The target was a DUF7662 domain-containing protein from Bacillaceae.

Target sequence: MNNQKGVDIQGSIFAGNGDVSPCEFLEMFKSFIRQHGWHFEGKAIAIEENGDFVKEYAAYHGKYIKLYDYLLQKRRSYSVLTLSFQELENILQFHLPKSAYKYGAWWSNESSGTHSHAYSWLNSGWKTSRIILGESVDFIRNEPEPK

Starting binder sequence: SKKELNKLADELEKELKKKHKKLSKKEFKKFAMRNAHRVAYRFVGDDENALEKVQDLAFDFLHEYDKNSDPKVIDKLVKKFVKKLKKFLEKFVN

Modelled complex:
């Protein structure tokens, strides 16, 4: 493969009136990028009017949306969640892929396009921790400030 | 097209064979996953089930890669991986 150069973009997007939905924006943006034969690696993050991040989560739109929603709802009640693989599949309403059962690397906290499923827990403000393959996963809530 | 798939698969195979000799294991695994995903994305787009199957194939390959240090064995693993990837992606062309 050749060295491929890309574009790194920075900035904020606001509507003329009302709010910009990060999930809706991300879906539309990725569609635009795909039309050009490109792909996007990154996040859409909710921000306040002054540009500060809305704490603790970013948008997610993908296959693992039900896990994202579940973890987002649990943030106020729990700092650690242990979910069995069966509980995860009940939340998702589908079976986890073969690699989730076989490889700890599937559960890694990488923030890249090749680990887009990880955005379901990372963008809801959690990280995976102890993984017992085929049995359970610990989710640790991100702290609002770095320690 | 199938011609484009064959071209990209051949390029991927050549790069993986070249890079595993130059990159650390950590770097190579990231390179391999990223480039397999990029080739697949060309044909399957945002089909997350398809992309996840590509990820499965890559994880299986990288698991075997981690267990080996012989460049000749790794070259065979690369060839096998790219063949499986190409066969899967053929379902999405024509």
């Amino acid at each position: 493969m050749n060295n491929q150069k890309g574009v790194d973009i920075q900035g904020s997007i606001f509507a003329g009136n009302g709010d910009v939905s990060p999930c809706e924006f991300l879906e539309m943006f990725k569609s635009f990028i795909r039309q050009h034969g490109w792909h996007f690696e990154g996040k859409a993050i909710a921000i306040e009017e002054n540009g500060d991040f809305v704490k603790e989560y970013a948008a997610y739109h993908g296959k693992y949306i039900k896990l994202y929603d579940y973890l987002l709802q649990k943030r106020r009640s729990y700092s650690v969640l242990t979910l069995s693989f069966q509980e995860l599949e009940n939340i998702l309403q589908f079976h986890l892929p073969k690699s989730a059962y076989k490889y700890g690397a599937w559960w890694s906290n990488e923030s890249s396009g090749t680990h887009s499923h990880a955005y379901s827990w990372l963008n809801s403000g959690w990280k995976t921790s102890r993984i017992i393959l085929g049995e359970s996963v610990d989710f640790i809530r991100n702290e609002p400030e770095p320690k | 097209s199938k011609k484009e798939l064959n071209k990209l698969a051949d390029e991927l195979e050549k790069e993986l064979k070249k890079k595993h000799k130059k990159l650390s294991k950590k770097e190579f695994k990231k390179f391999a996953m990223r480039n397999a995903h990029r080739v697949a994305y060309r044909f399957v787009g945002d089909d997350e089930n398809a992309l996840e199957k590509v990820q499965d194939l890559a994880f299986d390959f990288l698991h075997e890669y981690d267990k080996n240090s012989d460049p000749k064995v790794i070259d065979k693993l690369v060839k096998k991986f790219v063949k499986k990837l190409k066969k899967f992606l053929e379902k999405f062309v024509n």

All structures and binding effects described here were predicted by computer, and none was measured.

## Candidate 1: F31Y

The binder was first modified through F31Y, and its predicted affinity for the target rose. In helix 2 of the starting binder, F31 had made no lasting contact with the target. Y31 formed a hydrogen bond to the backbone of target M1, at the very start of that chain.

Tyrosine keeps the ring of phenylalanine and adds a hydroxyl, so it can reach a polar partner with little change in shape. The new bond was a plausible source of the gain. This candidate became the working design, the best sequence so far and the basis for the next mutation.

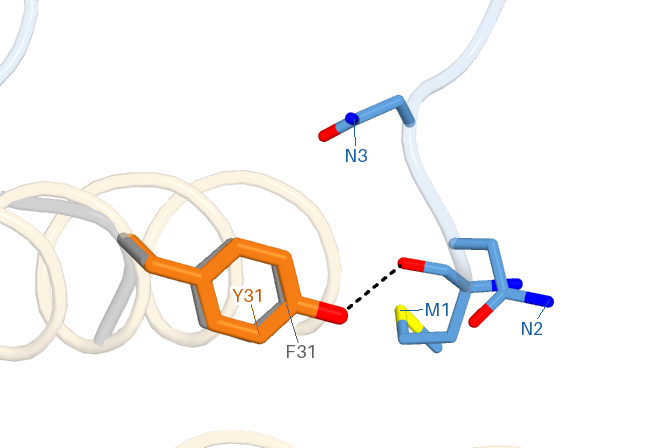
F31Y is shown with target M1, N2 and N3, with the old side chain in gray, the new one in orange and the target's residues in blue. The close-ups each come from a single predicted structure, whose polar contacts are dashed; the text follows the consensus of the predictions, so the two can differ.

## Candidate 2: R34L and Y41R

The sequence containing R34L and Y41R, both in helix 2, was predicted to bind the target more tightly than the working design. Binder position 34 only grazed target T114, whether it held arginine or leucine. Binder Y41 had brushed the target's R34 and W38, whereas R41 lightly touched target G113. Elsewhere, binder R38 lost a hydrogen bond to target Q4, and binder D46 lost its packing and salt bridge with target R34.

These contacts did not explain the improvement, and neither mutation could be credited alone. Both were carried forward.

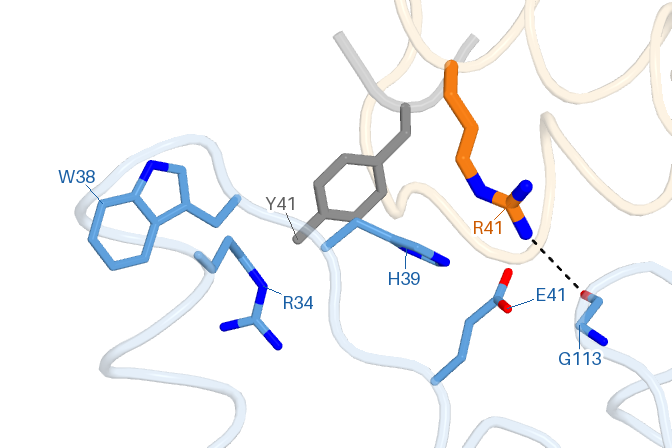
Y41R is shown with target R34, W38, H39, E41 and G113.

## Candidate 3: R41N and E52D

Together, R41N and E52D probably impaired binding severely. The shorter N41 gave up the light touch that R41 had made on target G113. In helix 3, binder E52 had packed against target K63 and P97, formed a salt bridge with K63 and hydrogen-bonded to Y64. D52 kept both polar interactions and the contact with P97, but no longer packed against K63.

Aspartate has the charge of glutamate with one less methylene, which leaves less surface to lay against a lysine. Shortening either side chain might have caused the decline. Binder R38 and D46 regained their contacts with target Q4 and R34, but this did not rescue the candidate, and it was discarded.

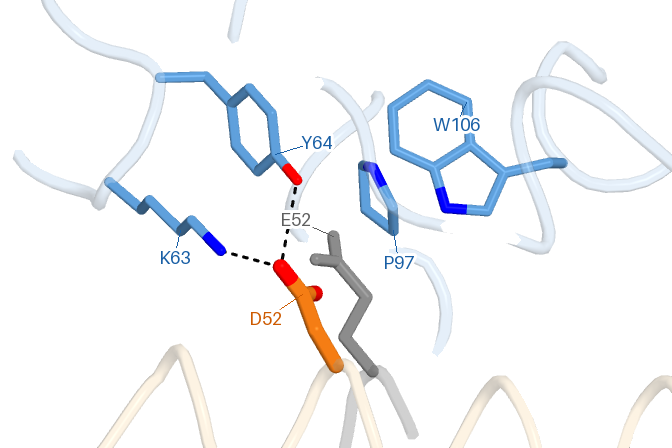
E52D is shown with target K63, Y64, P97 and W106.

## Candidate 4: F59L

The F59L variant was judged likely to bind the target less avidly than the working design. Binder F59, in helix 3, had nestled against target S99, Y103, A105 and W106. L59 retained only the contact with Y103.

Leucine is hydrophobic too, but it is smaller and lacks a flat aromatic face. The loss suggested that this patch, with its tyrosine and tryptophan, needed a side chain broad enough to span it. F59 stayed.

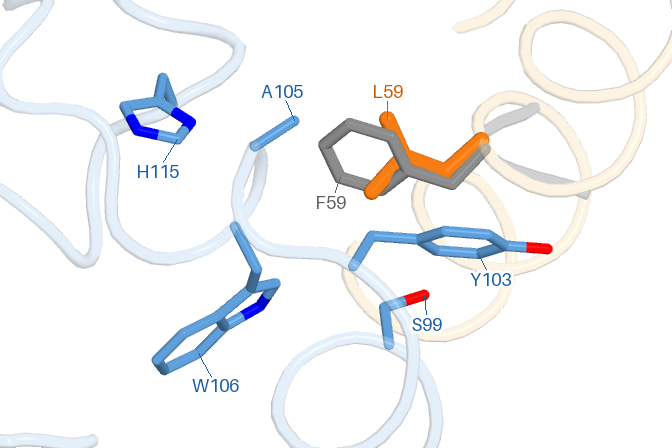
F59L is shown with target S99, Y103, A105, W106 and H115.

## Candidate 5: N49H

When the binder was altered through N49H, its computed affinity fell sharply. N49, early in helix 3, had hydrogen-bonded to target K63, while H49 made only glancing contact with that lysine. Binder D46 gained a salt bridge to target R34, which was not enough to compensate.

The compact amide of asparagine offers an oxygen to the lysine's ammonium group. Histidine can also accept a hydrogen bond, but its bulkier ring may have been unable to present an acceptor in the same place. The mutation was dropped.

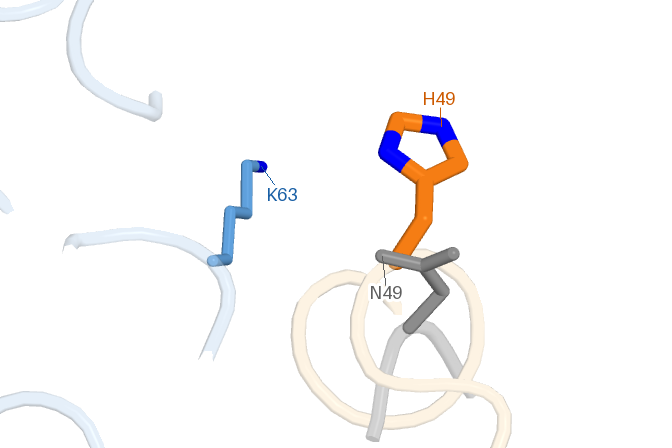
N49H is shown with target K63.

## Candidate 6: F59I

The sequence containing F59I was predicted to bind far more loosely than the working design. F59 had lain against target S99, Y103, A105 and W106, but the modelled complex with I59 was too uncertain for its contacts to be described.

Like leucine, isoleucine lacks the ring. It also branches close to the backbone, which restricts its orientations in a helix and might explain why it fared worse than leucine. Phenylalanine was again retained.

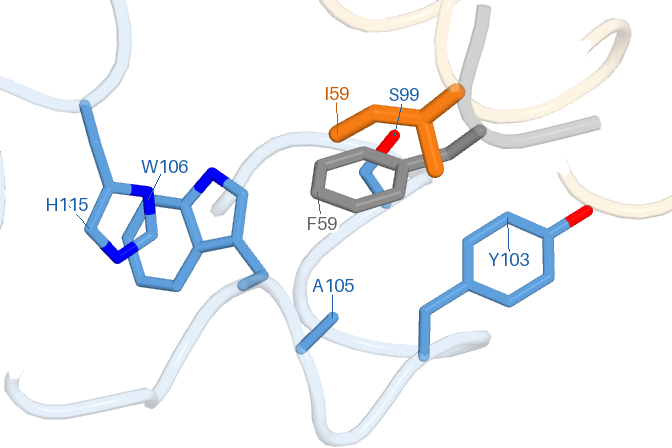
F59I is shown with target S99, Y103, A105, W106 and H115.

## Candidate 7: R41K

R41K probably weakened binding. Binder R41 had just reached target G113, whereas K41 found no stable partner. Binder L34 settled more closely against target T114, without offsetting the decline.

Since lysine preserved the positive charge, charge alone seemed insufficient at this position. Arginine reaches farther and ends in a flat group with several hydrogen-bond donors, which may have suited the exposed backbone around G113. The asparagine in candidate 3 had lacked that reach as well. The working design kept R41.

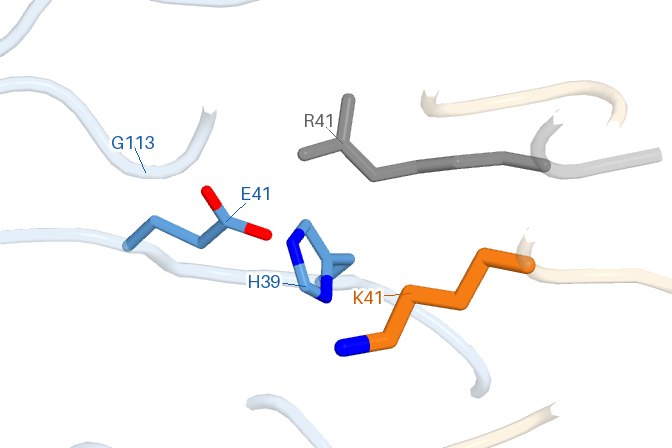
R41K is shown with target H39, E41 and G113.

## Candidate 8: E52D and D60Q

The variant with E52D and D60Q was expected to bind much less avidly than the working design. D52 preserved the salt bridge to target K63 and the hydrogen bond to Y64, but lost the packing of E52 against K63 and P97. Farther along helix 3, binder D60 had formed salt bridges with target K98 and K102 and a hydrogen bond with Y103. Q60 merely skimmed Y103.

A neutral amide cannot replace a carboxylate's attraction to lysines, so D60Q offered a ready explanation. However, E52D had now appeared in two poor candidates, never alone, and the blame could not be divided. Neither mutation was kept.

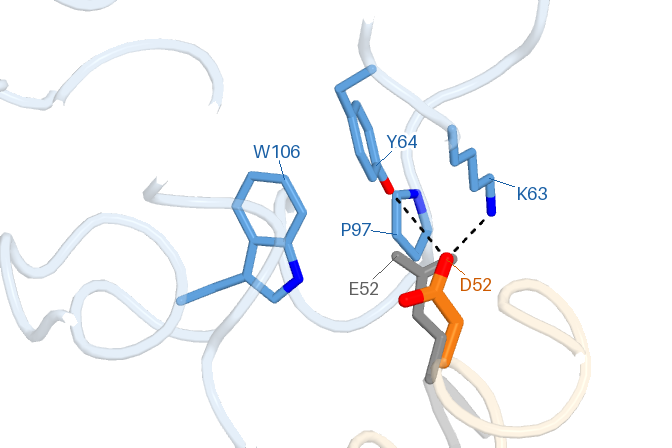
E52D is shown with target K63, Y64, P97 and W106.

## Candidate 9: L8M and M33V

With L8M and M33V introduced, the binder's predicted affinity dropped steeply. Position 8, in helix 1, had no consistent contact with the target before or after. In helix 2, V33 packed against target T114, as M33 had done. Elsewhere, binder Q55 lost its hydrogen bond to target W106.

Replacing a long, flexible methionine with a short, branched valine could have shifted the fit around T114, whose backbone Q55 had also bonded to in the starting design. An effect of L8M on the binder's own fold was possible too. Both mutations were set aside.

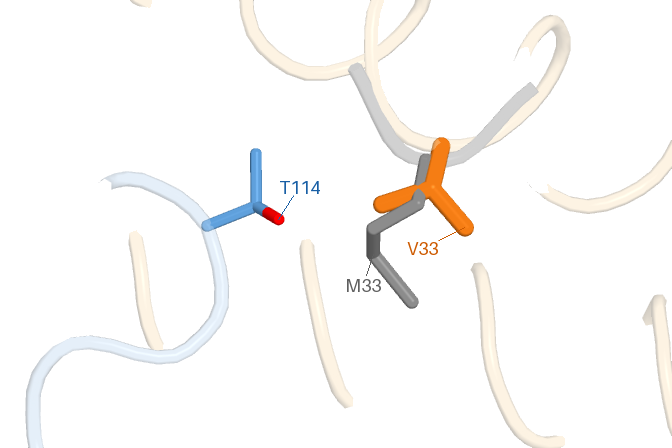
M33V is shown with target T114.

## Candidate 10: L8I and H37F

The sequence containing L8I and H37F bound the target more tightly in the prediction. I8, like L8, stayed clear of the target. In helix 2, F37 took over the packing of H37 against target T114.

Phenylalanine offers a larger, less polar ring than histidine and might have fitted better against the threonine's methyl group. The contacts themselves were unchanged, however, and L8I could have helped through the binder's internal packing. The pair entered the working design together.

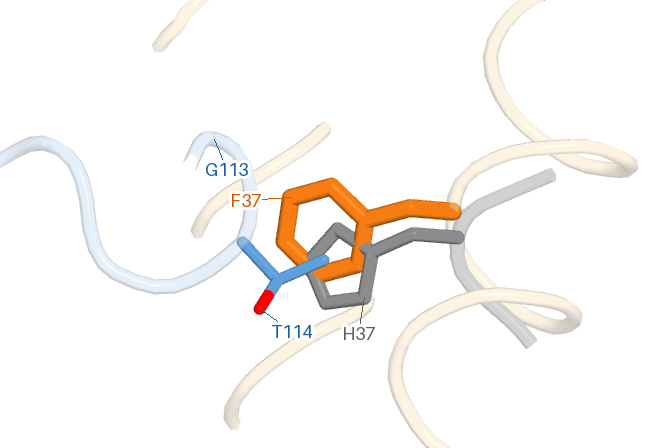
H37F is shown with target G113 and T114.

## Candidate 11: E11K

E11K probably made little or no difference to binding. Neither E11 nor K11, in helix 1 of the binder, held a persistent contact with the target. Reversing a charge can matter greatly at an interface, but here there was apparently no partner to gain or lose. The working design retained E11.

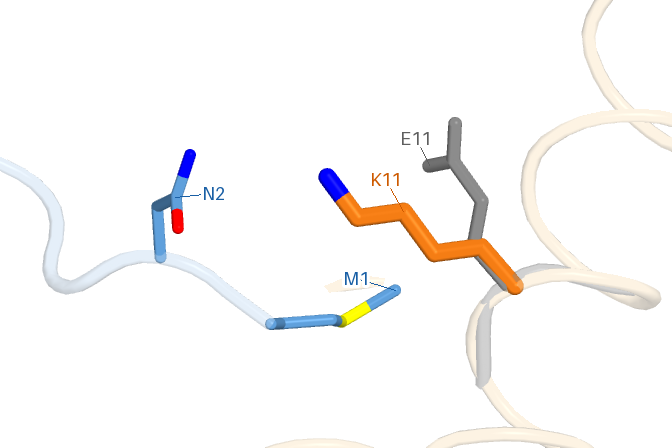
E11K is shown with target M1 and N2.

## Candidate 12: N49D

The N49D variant appeared likely to bind about as well as the working design. The hydrogen bond from binder N49 to target K63 became a salt bridge, and binder R38 gained a hydrogen bond to the backbone of target N2.

Aspartate is close to asparagine in size and shape, so it could presumably meet the lysine where histidine had not. A charged group also costs more to remove from water, which may have cancelled the added attraction. N49 remained.

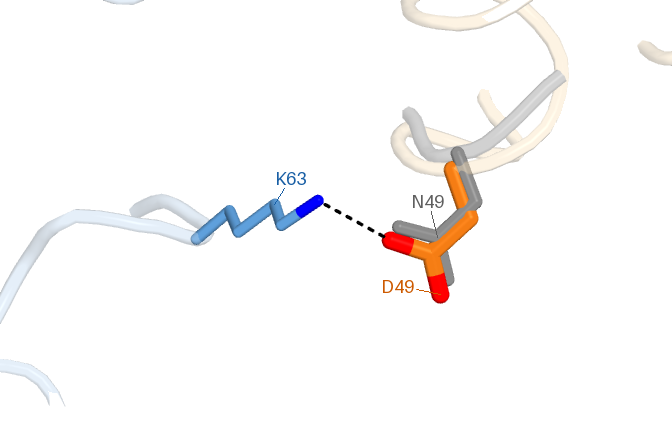
N49D is shown with target K63.

## Candidate 13: K17I and N49D

The binder was next modified through K17I and N49D, and its modelled affinity held roughly steady. Position 17, in helix 1, did not engage the target as either lysine or isoleucine. D49 again replaced the hydrogen bond to target K63 with a salt bridge.

Because N49D alone had been about neutral, K17I seemed to add little. Neither was carried forward.

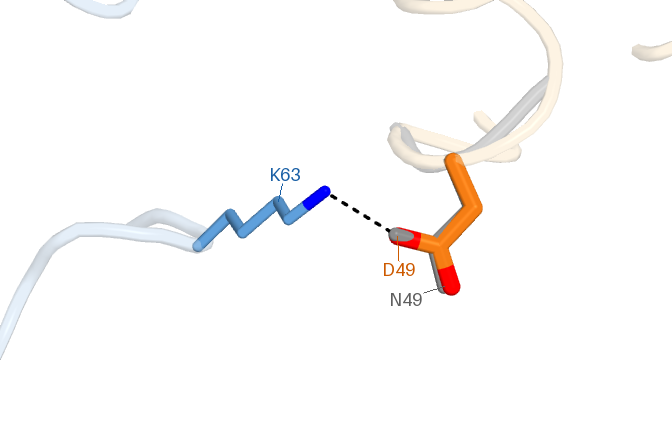
N49D is shown with target K63.

## Candidate 14: R38Y and N49G

The sequence containing R38Y and N49G was predicted to bind much more loosely. Binder R38, in helix 2, had rested against target Q4, and Y38 lost that contact. G49 had no side chain with which to hydrogen-bond to target K63.

Glycine also tends to destabilize helices. The result agreed with a need for a small hydrogen-bond acceptor at position 49, although R38Y might have contributed as much or more. The working design was unchanged.

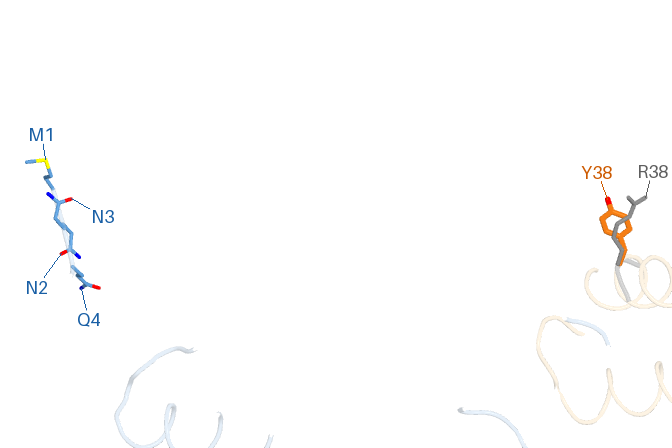
R38Y is shown with target M1, N2, N3 and Q4.

## Candidate 15: F37V

F37V probably impaired binding greatly. Binder F37 had sat snugly against target T114, which V37 hardly reached. Binder R41 also lost a hydrogen bond, present in the working design, to the backbone of target G113, and binder Q55 lost its bond to target W106.

Histidine and phenylalanine had both packed here, so a ring's bulk seemed to matter more than hydrophobicity alone. That bulk may have helped seat the target's loop for the neighbouring hydrogen bonds. F37 was kept.

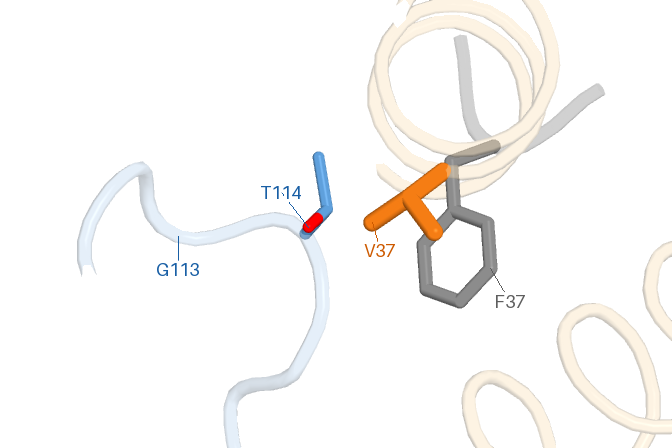
F37V is shown with target G113 and T114.

## The final design

Candidate 10 was the best overall, carrying L8I, F31Y, R34L, H37F and Y41R. It was predicted to bind far better than the starting binder, and its interface was modelled with confidence.

Final binder sequence: SKKELNKIADELEKELKKKHKKLSKKEFKKYAMLNAFRVARRFVGDDENALEKVQDLAFDFLHEYDKNSDPKVIDKLVKKFVKKLKKFLEKFVN

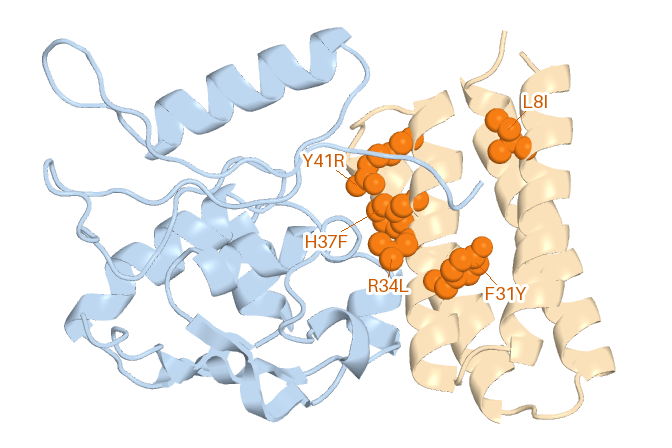
The whole final complex is shown with the target in pale blue, the binder in pale orange and the side chains that differ from the start as orange spheres.

## What the target wanted from a binder

In helix 3, the predictions favored aromatic F59 against target S99, Y103, A105 and W106, with H63 also lying against Y103. Around it, the best design placed acidic and polar groups. Binder E48, N49 and E52 gathered at target K63, while D56 bonded to S99, D60 to K102 and Y103, and Q55 to W106 and the T114 backbone. Position 49 tolerated asparagine or aspartate. Binder K53 sat near the like-charged target K98, but no replacement was tried.

In helix 2, the predictions favored a ring at position 37, packed alongside M33 against target T114, and arginine at 41, which ultimately bonded to target H39 and the G113 backbone. Y31 was favored too, although its bond to target M1 was not among the final contacts. Binder R38 lay against target Q4, and D46, in the loop after helix 2, paired with target R34.

The predictions argued against leucine or isoleucine at 59, valine at 37, histidine at 49 and lysine at 41. Shortening M33, R41 or E52, neutralizing D60, and introducing Y38 or G49 also looked risky, though each was tested only alongside another mutation. Overall, the computed results favored side chains that kept both their reach and their fit to the target, since matching charge or hydrophobicity alone was often not enough.